Q: What surface does this nanobody cover on its target, a DUF5615 domain-containing protein from Sulfolobaceae?

The target sequence is: MIPIIFDLSLKGFYKWCKKRLEYLGFEPMVTPYRYDYQIMIYAELINGIVVTTDKDFLKFKRAVVLKNDKYEKMYVRMLKEIHRILEA

The starting nanobody is: QVQLQESGGGLVQAGGSLRLSCAASGHTSSVNVMGWFRQAPGKEREFVGAINLRDGSTSYADSVKDRFTISRDNAKNTVYLEMNNLKPEDTAVYYCAAYNLPFWGPGEEILYDYWGQGTQVTVSS

Predicted complex (target, then binder):
Amino acid sequence: MIPIIFDLSLKGFYKWCKKRLEYLGFEPMVTPYRYDYQIMIYAELINGIVVTTDKDFLKFKRAVVLKNDKYEKMYVRMLKEIHRILEA
Amino acid sequence: QVQLQESGGGLVQAGGSLRLSCAASGHTSSVNVMGWFRQAPGKEREFVGAINLRDGSTSYADSVKDRFTISRDNAKNTVYLEMNNLKPEDTAVYYCAAYNLPFWGPGEEILYDYWGQGTQVTVSS
């Protein structure tokens, strides 16, 4: 199961999509770390994908950067980005 | 850039059978899931069933299990919905729908990128 690591600002979205992601075979979690480098180091250690709204993460290969929107739209976009990352 | 065209709708008596077809055209090689939704007057659209085009597995709503069957003809890019033992409660507009994502979430309407225009099924008592 691939870990999907949500930053702290996305706790609400995480709760909304947790069971949906588990149904698709992912392992959703919220990171305890606040700093970009800590989050990405942790993600690398567990072969996870980071989900955040922080554009500073655009420089990382295994990060999904979302715009705040309705949860349904964010979810579909997140899945498309996860698929793109896994194909690489 | 995928177009879906339903056919086979109509009027049928309760207890009868009907087969709906959904022909896909355009960039069909990118489609991973095809399915059926329905909307009765005054109700929200609901999932009926879907087929995973990669492995042939199917999923159905509880209300239609054992009465409805989904199959496909890969040579014609067509998916079928065989409806048996029809009831007045099955009266609805039936929509064919499809999505590209390779994840199996067939009941999640928000995943579906492409929709047909719908075909009316009316079951008289």
């Amino acid at each position: 199961m691939i870990p999907i690591i949500f930053d702290l600002s996305l706790k609400g979205f995480y709760k909304w999509c947790k069971k949906r992601l588990e149904y698709l075979g992912f392992e959703p979690m919220v990171t305890p770390y606040r700093y970009d480098y800590q989050i990405m180091i942790y993600a690398e250690l567990i072969n996870g994908i980071v989900v955040t709204t922080d554009k500073d993460f655009l420089k990382f290969k295994r990060a999904v950067v979302l715009k705040n929107d309705k949860y349904e739209k964010m979810y579909v976009r997140m899945l498309k980005e996860i698929h793109r990352i896994l194909e690489a | 850039q995928v177009q879906l065209q339903e056919s086979g709708g109509g009027l049928v008596q309760a207890g009868g059978s009907l087969r709906l077809s959904c022909a896909a055209s355009g960039h069909t090689s990118s489609v991973n899931v095809m399915g059926w939704f329905r909307q009765a007057p005054g109700k929200e659209r609901e999932f009926v069933g879907a087929i995973n085009l990669r492995d042939g597995s199917t999923s159905y709503a509880d209300s239609v299990k054992d009465r409805f069957t989904i199959s496909r003809d890969n040579a014609k890019n067509t998916v079928y919905l065989e409806m048996n033992n029809l009831k007045p409660e099955d009266t609805a507009v039936y929509y064919c729908a499809a999505y590209n994502l390779p994840f199996w979430g067939p009941g999640e309407e928000i995943l579906y990128d492409y929709w047909g225009q719908g075909t009316q099924v009316t079951v008289s008592s």

A: It covers a largely helical patch where hydrophobic side chains lie among charged ones, using its CDR3 loop. Binder L101 rests on target L79 and K80, P102 on H83, F103 on L24, F26, L79 and H83, and I110 on Y75 and V76. Binder E108 and D113 form salt bridges with target R20 and K80, respectively. Numbering is sequential along each chain and follows no antibody scheme.

All structures and outcomes here are computed rather than measured, with each effect judged by comparing predicted interfaces.

Q: Compare the binder's I110R variant with the starting design: which is predicted to bind more tightly?

A: The starting design, which remains the running best. Its isoleucine lies against target Y75 and V76, whereas the variant cannot be placed reliably. A long, charged side chain probably suits that hydrophobic spot poorly.

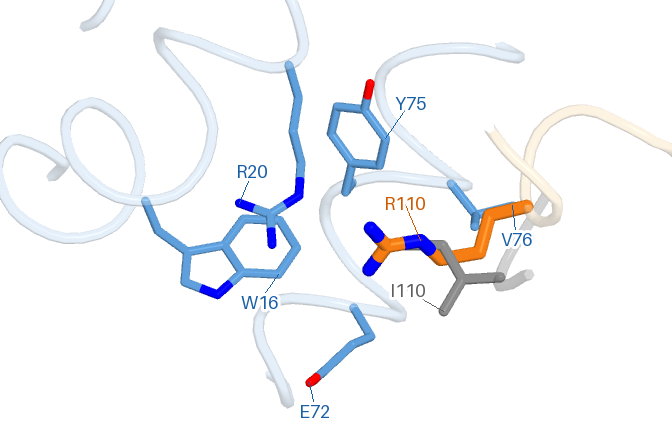
I110R is shown with the old side chain in gray, the new one in orange, and target W16, R20, E72, Y75 and V76 in blue. These views use one predicted model apiece and draw its polar contacts as dashes; the text counts only contacts that most of the models share.

Q: Is the P102E variant a weaker or stronger partner for the target?

A: Weaker, the prediction suggests. Binder P102 sits against target H83, and with glutamate the binding arrangement becomes uncertain. The added charge or the loss of a nonpolar contact could be responsible.

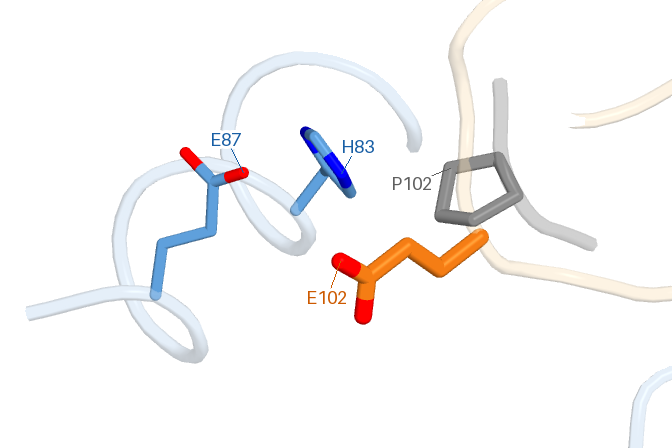
P102E is shown beside target H83 and E87.

Q: Should I110A be avoided?

A: Yes, predicted binding drops. No dependable pose emerges, but alanine is presumably too short to cover target Y75 and V76 as isoleucine does. Being nonpolar seems insufficient here without some bulk.

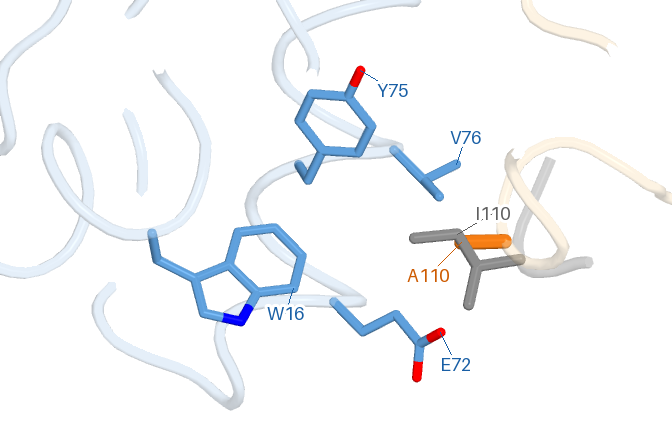
I110A is shown with target W16, E72, Y75 and V76.

Q: How would you rate P106L as a change to the binder?

A: Most likely harmful to predicted binding. This CDR3 proline only grazes target Y23, and the leucine variant has no clear placement. So faint a contact explains little; the proline's rigid ring may instead help shape the loop.

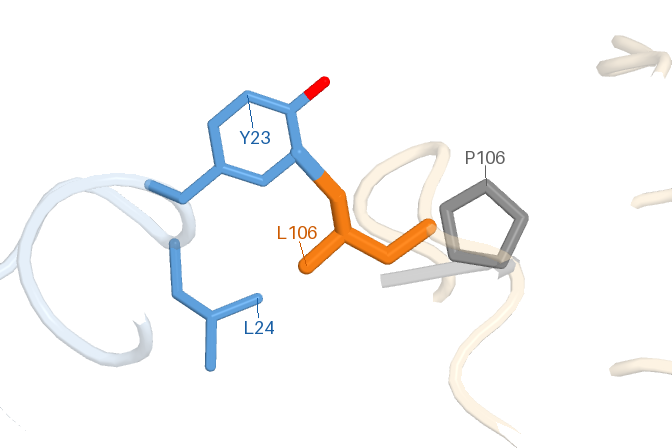
P106L appears near target Y23 and L24.

Q: Which is expected to bind more tightly, the D113L variant or the running best?

A: The running best. Leucine cannot make the salt bridge that binder D113 forms with target K80. Losing that charge pair is a plausible cause, though the variant's own contacts are uncertain.

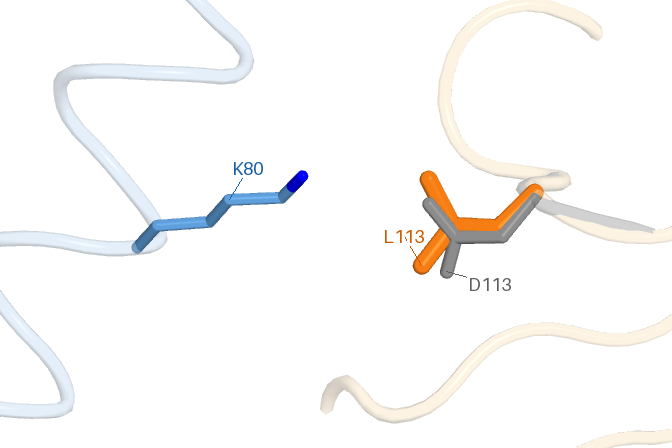
D113L is shown near target K80, with the variant laid onto the earlier design's pose.

Q: Does L101V make the nanobody a weaker or stronger partner?

A: Weaker, as modelled. Binder L101 leans on target L79 and K80, and the valine version settles into no convincing pose. Valine is still hydrophobic but is one carbon shorter, so it may lack the reach.

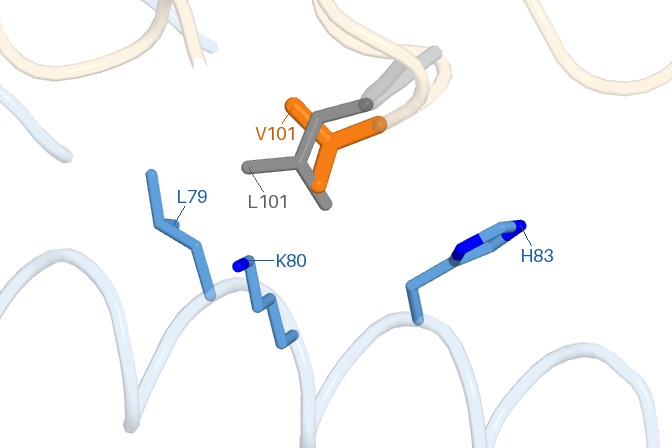
L101V is shown with target L79, K80 and H83.

Q: Is G105L a change to avoid?

A: Yes, binding is predicted to fall. Binder G105, in CDR3, just brushes target Y23 and L24, and with leucine the complex is poorly defined. There may be little room for a side chain, or the loop may need glycine's backbone freedom.

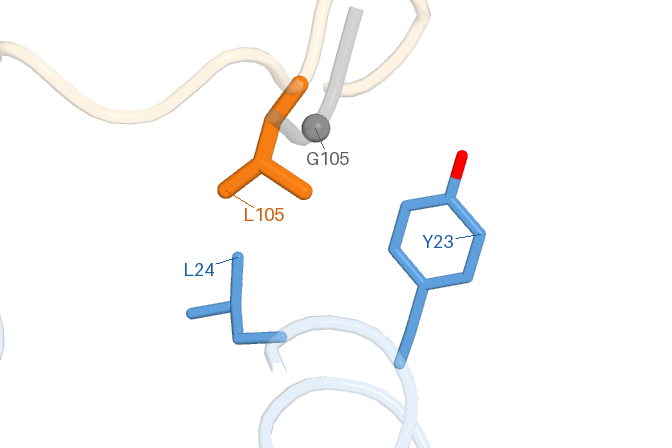
G105L appears beside target Y23 and L24.

Q: How does I110H rate?

A: Harmful, going by the prediction. The isoleucine's contacts with target Y75 and V76 have no reliable counterpart in the variant. Histidine has bulk, but its flat, polar ring is probably a poor substitute for an aliphatic chain.

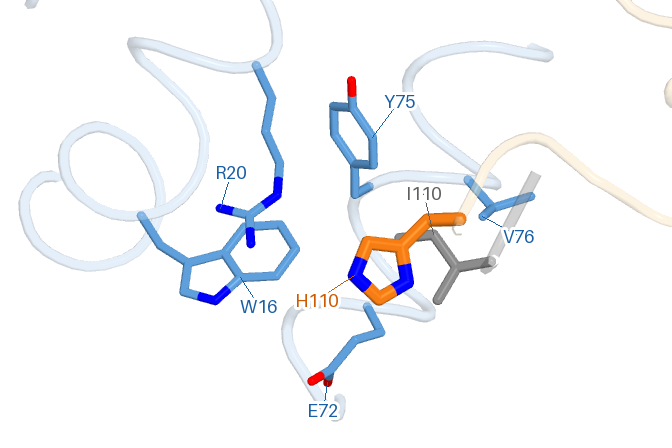
I110H is shown among target W16, R20, E72, Y75 and V76.

Q: Compare a variant carrying V31I, P102S and E108L with the running best: which has the tighter predicted binding?

A: The running best does. Binder V31, in CDR1, has no consistent target contact, while P102 touches target H83 and E108 pairs with target R20. The variant gives up both the proline ring and the negative charge, and its placement is uncertain. No single change can be assigned the blame.

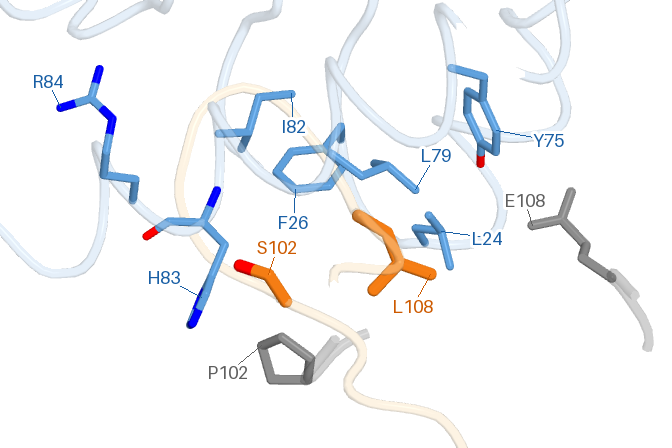
E108L and P102S are laid onto the earlier design's pose, with target residues including L24, Y75, L79 and H83.

Q: Is the L101I variant a weaker or stronger partner?

A: Weaker, it appears from the prediction. Leucine's packing against target L79 and K80 gives way to an unresolved interface. Isoleucine is the same size but, like valine, branches next to the backbone, which suggests that shape matters at this position.

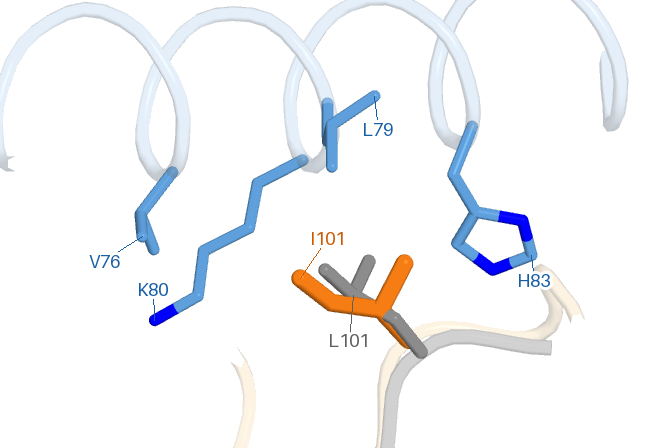
L101I is shown with target V76, L79, K80 and H83.

Q: Should I110L be avoided?

A: No, it greatly boosts predicted binding, and this variant becomes the running best. Where isoleucine lay on target Y75 and V76, leucine lies on E72 and Y75. Elsewhere, the backbone of binder G107 gains a hydrogen bond to target Y23 and binder E108 now rests on Y75, while binder L101 loses its contact with K80.

Leucine keeps the aliphatic bulk that seems necessary here, and its different branching may let the surrounding loop settle more favorably.

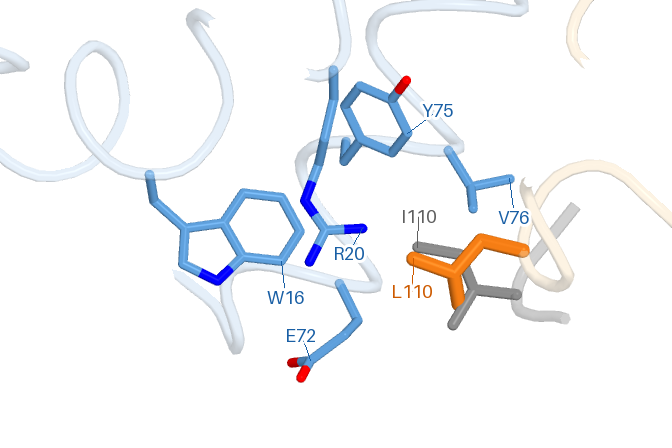
I110L is shown among target W16, R20, E72, Y75 and V76.

Q: With I110L carried forward, how would you rate F103L?

A: Very harmful to predicted binding. In the running best, binder F103 nestles against target F26, L79 and H83, and the leucine variant finds no trustworthy pose. A smaller, nonaromatic side chain probably cannot span those residues as the ring does.

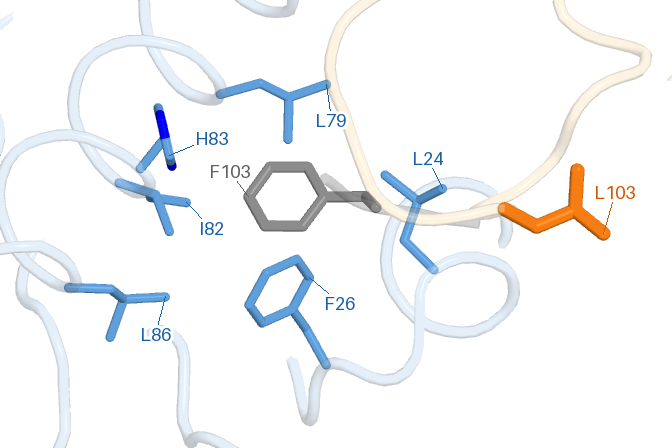
F103L is laid onto the earlier design's pose, among target L24, F26, L79, I82, H83 and L86.

Q: Between the F103V variant and the running best, which is modelled as the tighter binder?

A: The running best, by a wide margin. The variant's contacts cannot be read with confidence, but valine offers target F26, L79 and H83 even less surface than leucine. Hydrophobic character alone seems unable to replace the ring.

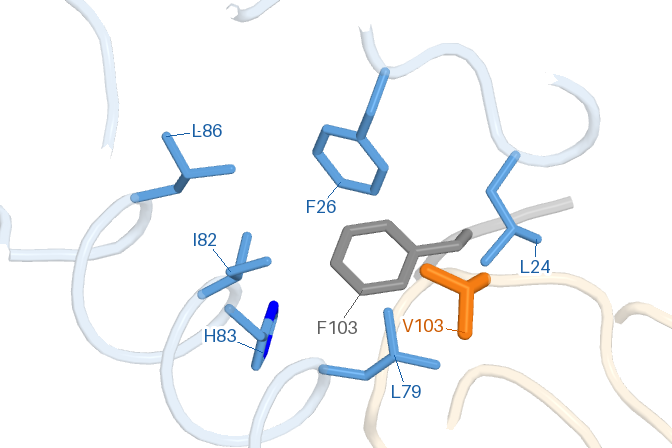
F103V is shown with target L24, F26, L79, I82, H83 and L86.

Q: Is the E108Q variant a weaker or stronger partner?

A: Stronger, according to the prediction, so E108Q joins I110L in the running best. Glutamate made a salt bridge with target R20 and rested on Y75. Glutamine instead packs against R20 and hydrogen-bonds to both its backbone and Y75. Binder L101 regains target K80, although the bond from binder G107 to Y23 and the contact of binder L110 with Y75 disappear.

Glutamine's amide can donate hydrogen bonds as well as accept them, which may be worth more here than the charge.

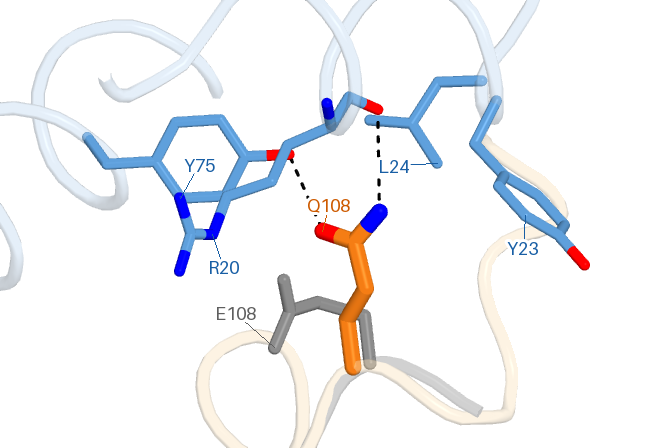
E108Q is shown with target R20, Y23, L24 and Y75.

Q: Should the combination of L101H, P102S and F103W be avoided?

A: Yes, computed binding drops sharply. Binder L101 had covered target L79, K80 and H83, P102 had touched H83, and F103 had met L24, F26, L79 and H83. The variant has no well-defined pose. Added polarity at 101 and 102 or an oversized ring at 103 could each disturb this stretch, but their effects cannot be separated.

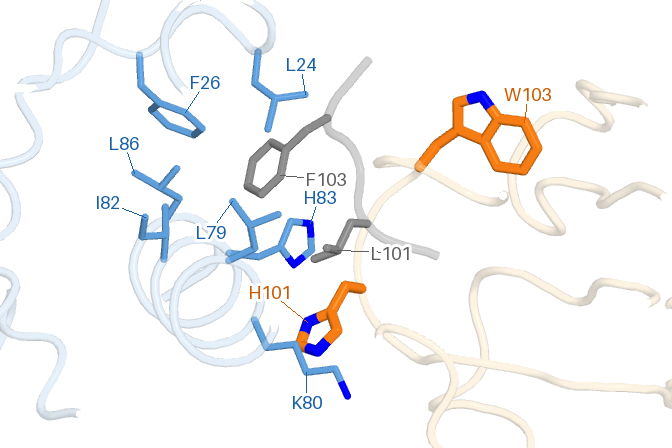
L101H and F103W are shown with target residues including L24, F26, L79, K80 and H83.

Q: How do P102M, G107M and D113E rate together?

A: Beneficial to predicted binding, most likely, and all three enter the running best. Proline at 102 touched only target H83. Methionine keeps that contact, extends to L86 and E87, and hydrogen-bonds to H83 through its backbone. Binder position 107, also in CDR3, has no persistent target contact before or after, and position 113, by now only skimming target K80, does the same as glutamate.

Binder F103 also gains target I82, L110 gains V76, and L111 gains L79. Methionine's long, flexible side chain is a tempting explanation, but no variant isolates it.

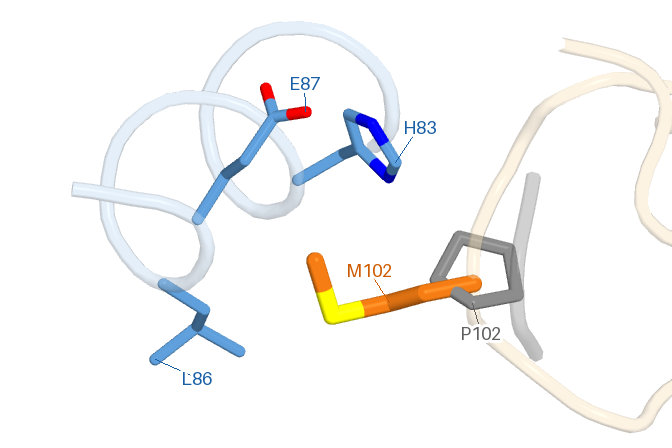
P102M is shown beside target H83, L86 and E87.

Q: Compare the F103N variant with this running best: which is predicted to hold the target more tightly?

A: The running best, by far. Its F103 contacts target L24, F26, L79, I82 and H83, whereas the asparagine variant cannot be positioned with any certainty. A small polar amide is probably ill suited to such hydrophobic surroundings.

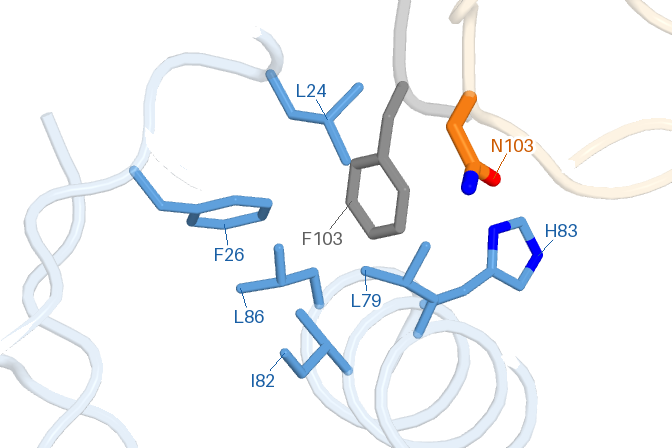
F103N is laid onto the earlier design's pose, among target L24, F26, L79, I82, H83 and L86.

Q: Does G105A give a weaker or stronger partner?

A: Much weaker, as predicted. Glycine lightly touched target L24, and alanine makes no lasting contact. Binder Q108 gains a contact with target V76 but loses its hydrogen bond to the R20 backbone, while binder L101 loses L79 and M102 loses E87.

These scattered effects suggest that even a methyl group shifts the loop. A need for glycine's flexibility would also fit G105L.

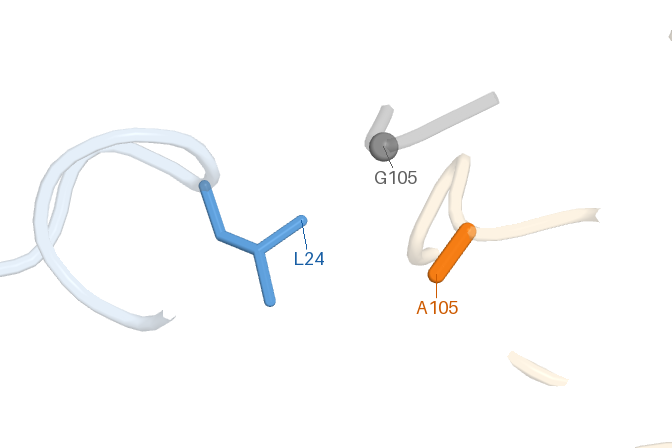
G105A appears near target L24.

Q: Which design comes out best overall?

A: The one carrying P102M, G107M, E108Q, I110L and D113E. It is predicted to bind far better than the starting nanobody, and its interface is modelled with confidence.

Its sequence is: QVQLQESGGGLVQAGGSLRLSCAASGHTSSVNVMGWFRQAPGKEREFVGAINLRDGSTSYADSVKDRFTISRDNAKNTVYLEMNNLKPEDTAVYYCAAYNLMFWGPMQELLYEYWGQGTQVTVSS

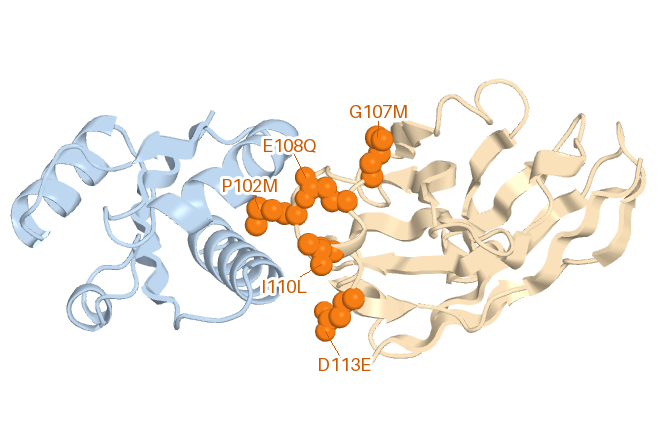
The whole final complex has the target in pale blue and the binder in pale orange, with side chains that differ from the start as orange spheres.

Q: What does this target want from a binder?

A: The predictions favor a CDR3 that lays well-fitted hydrophobic side chains across the target's helices. Phenylalanine at binder 103 meets target L24, F26, L79, I82 and H83. Leucine is preferred to isoleucine both at 101, against target L79, K80 and H83, and at 110, against E72 and V76, while binder L111 adds packing on L79. At 108 they favor glutamine, which hydrogen-bonds to target Y75 and the R20 backbone and, in the final design, rests on L24. Methionine at 102 reaches target H83, L86 and E87, though its support comes only in company with G107M and D113E.

The predictions disfavor smaller side chains at 103, branching next to the backbone at 101, small or polar residues at 110, glutamate at 102 and leucine at 113. They also favor keeping G105 and P106, which hardly touch the target but may give the loop the shape its other contacts depend on.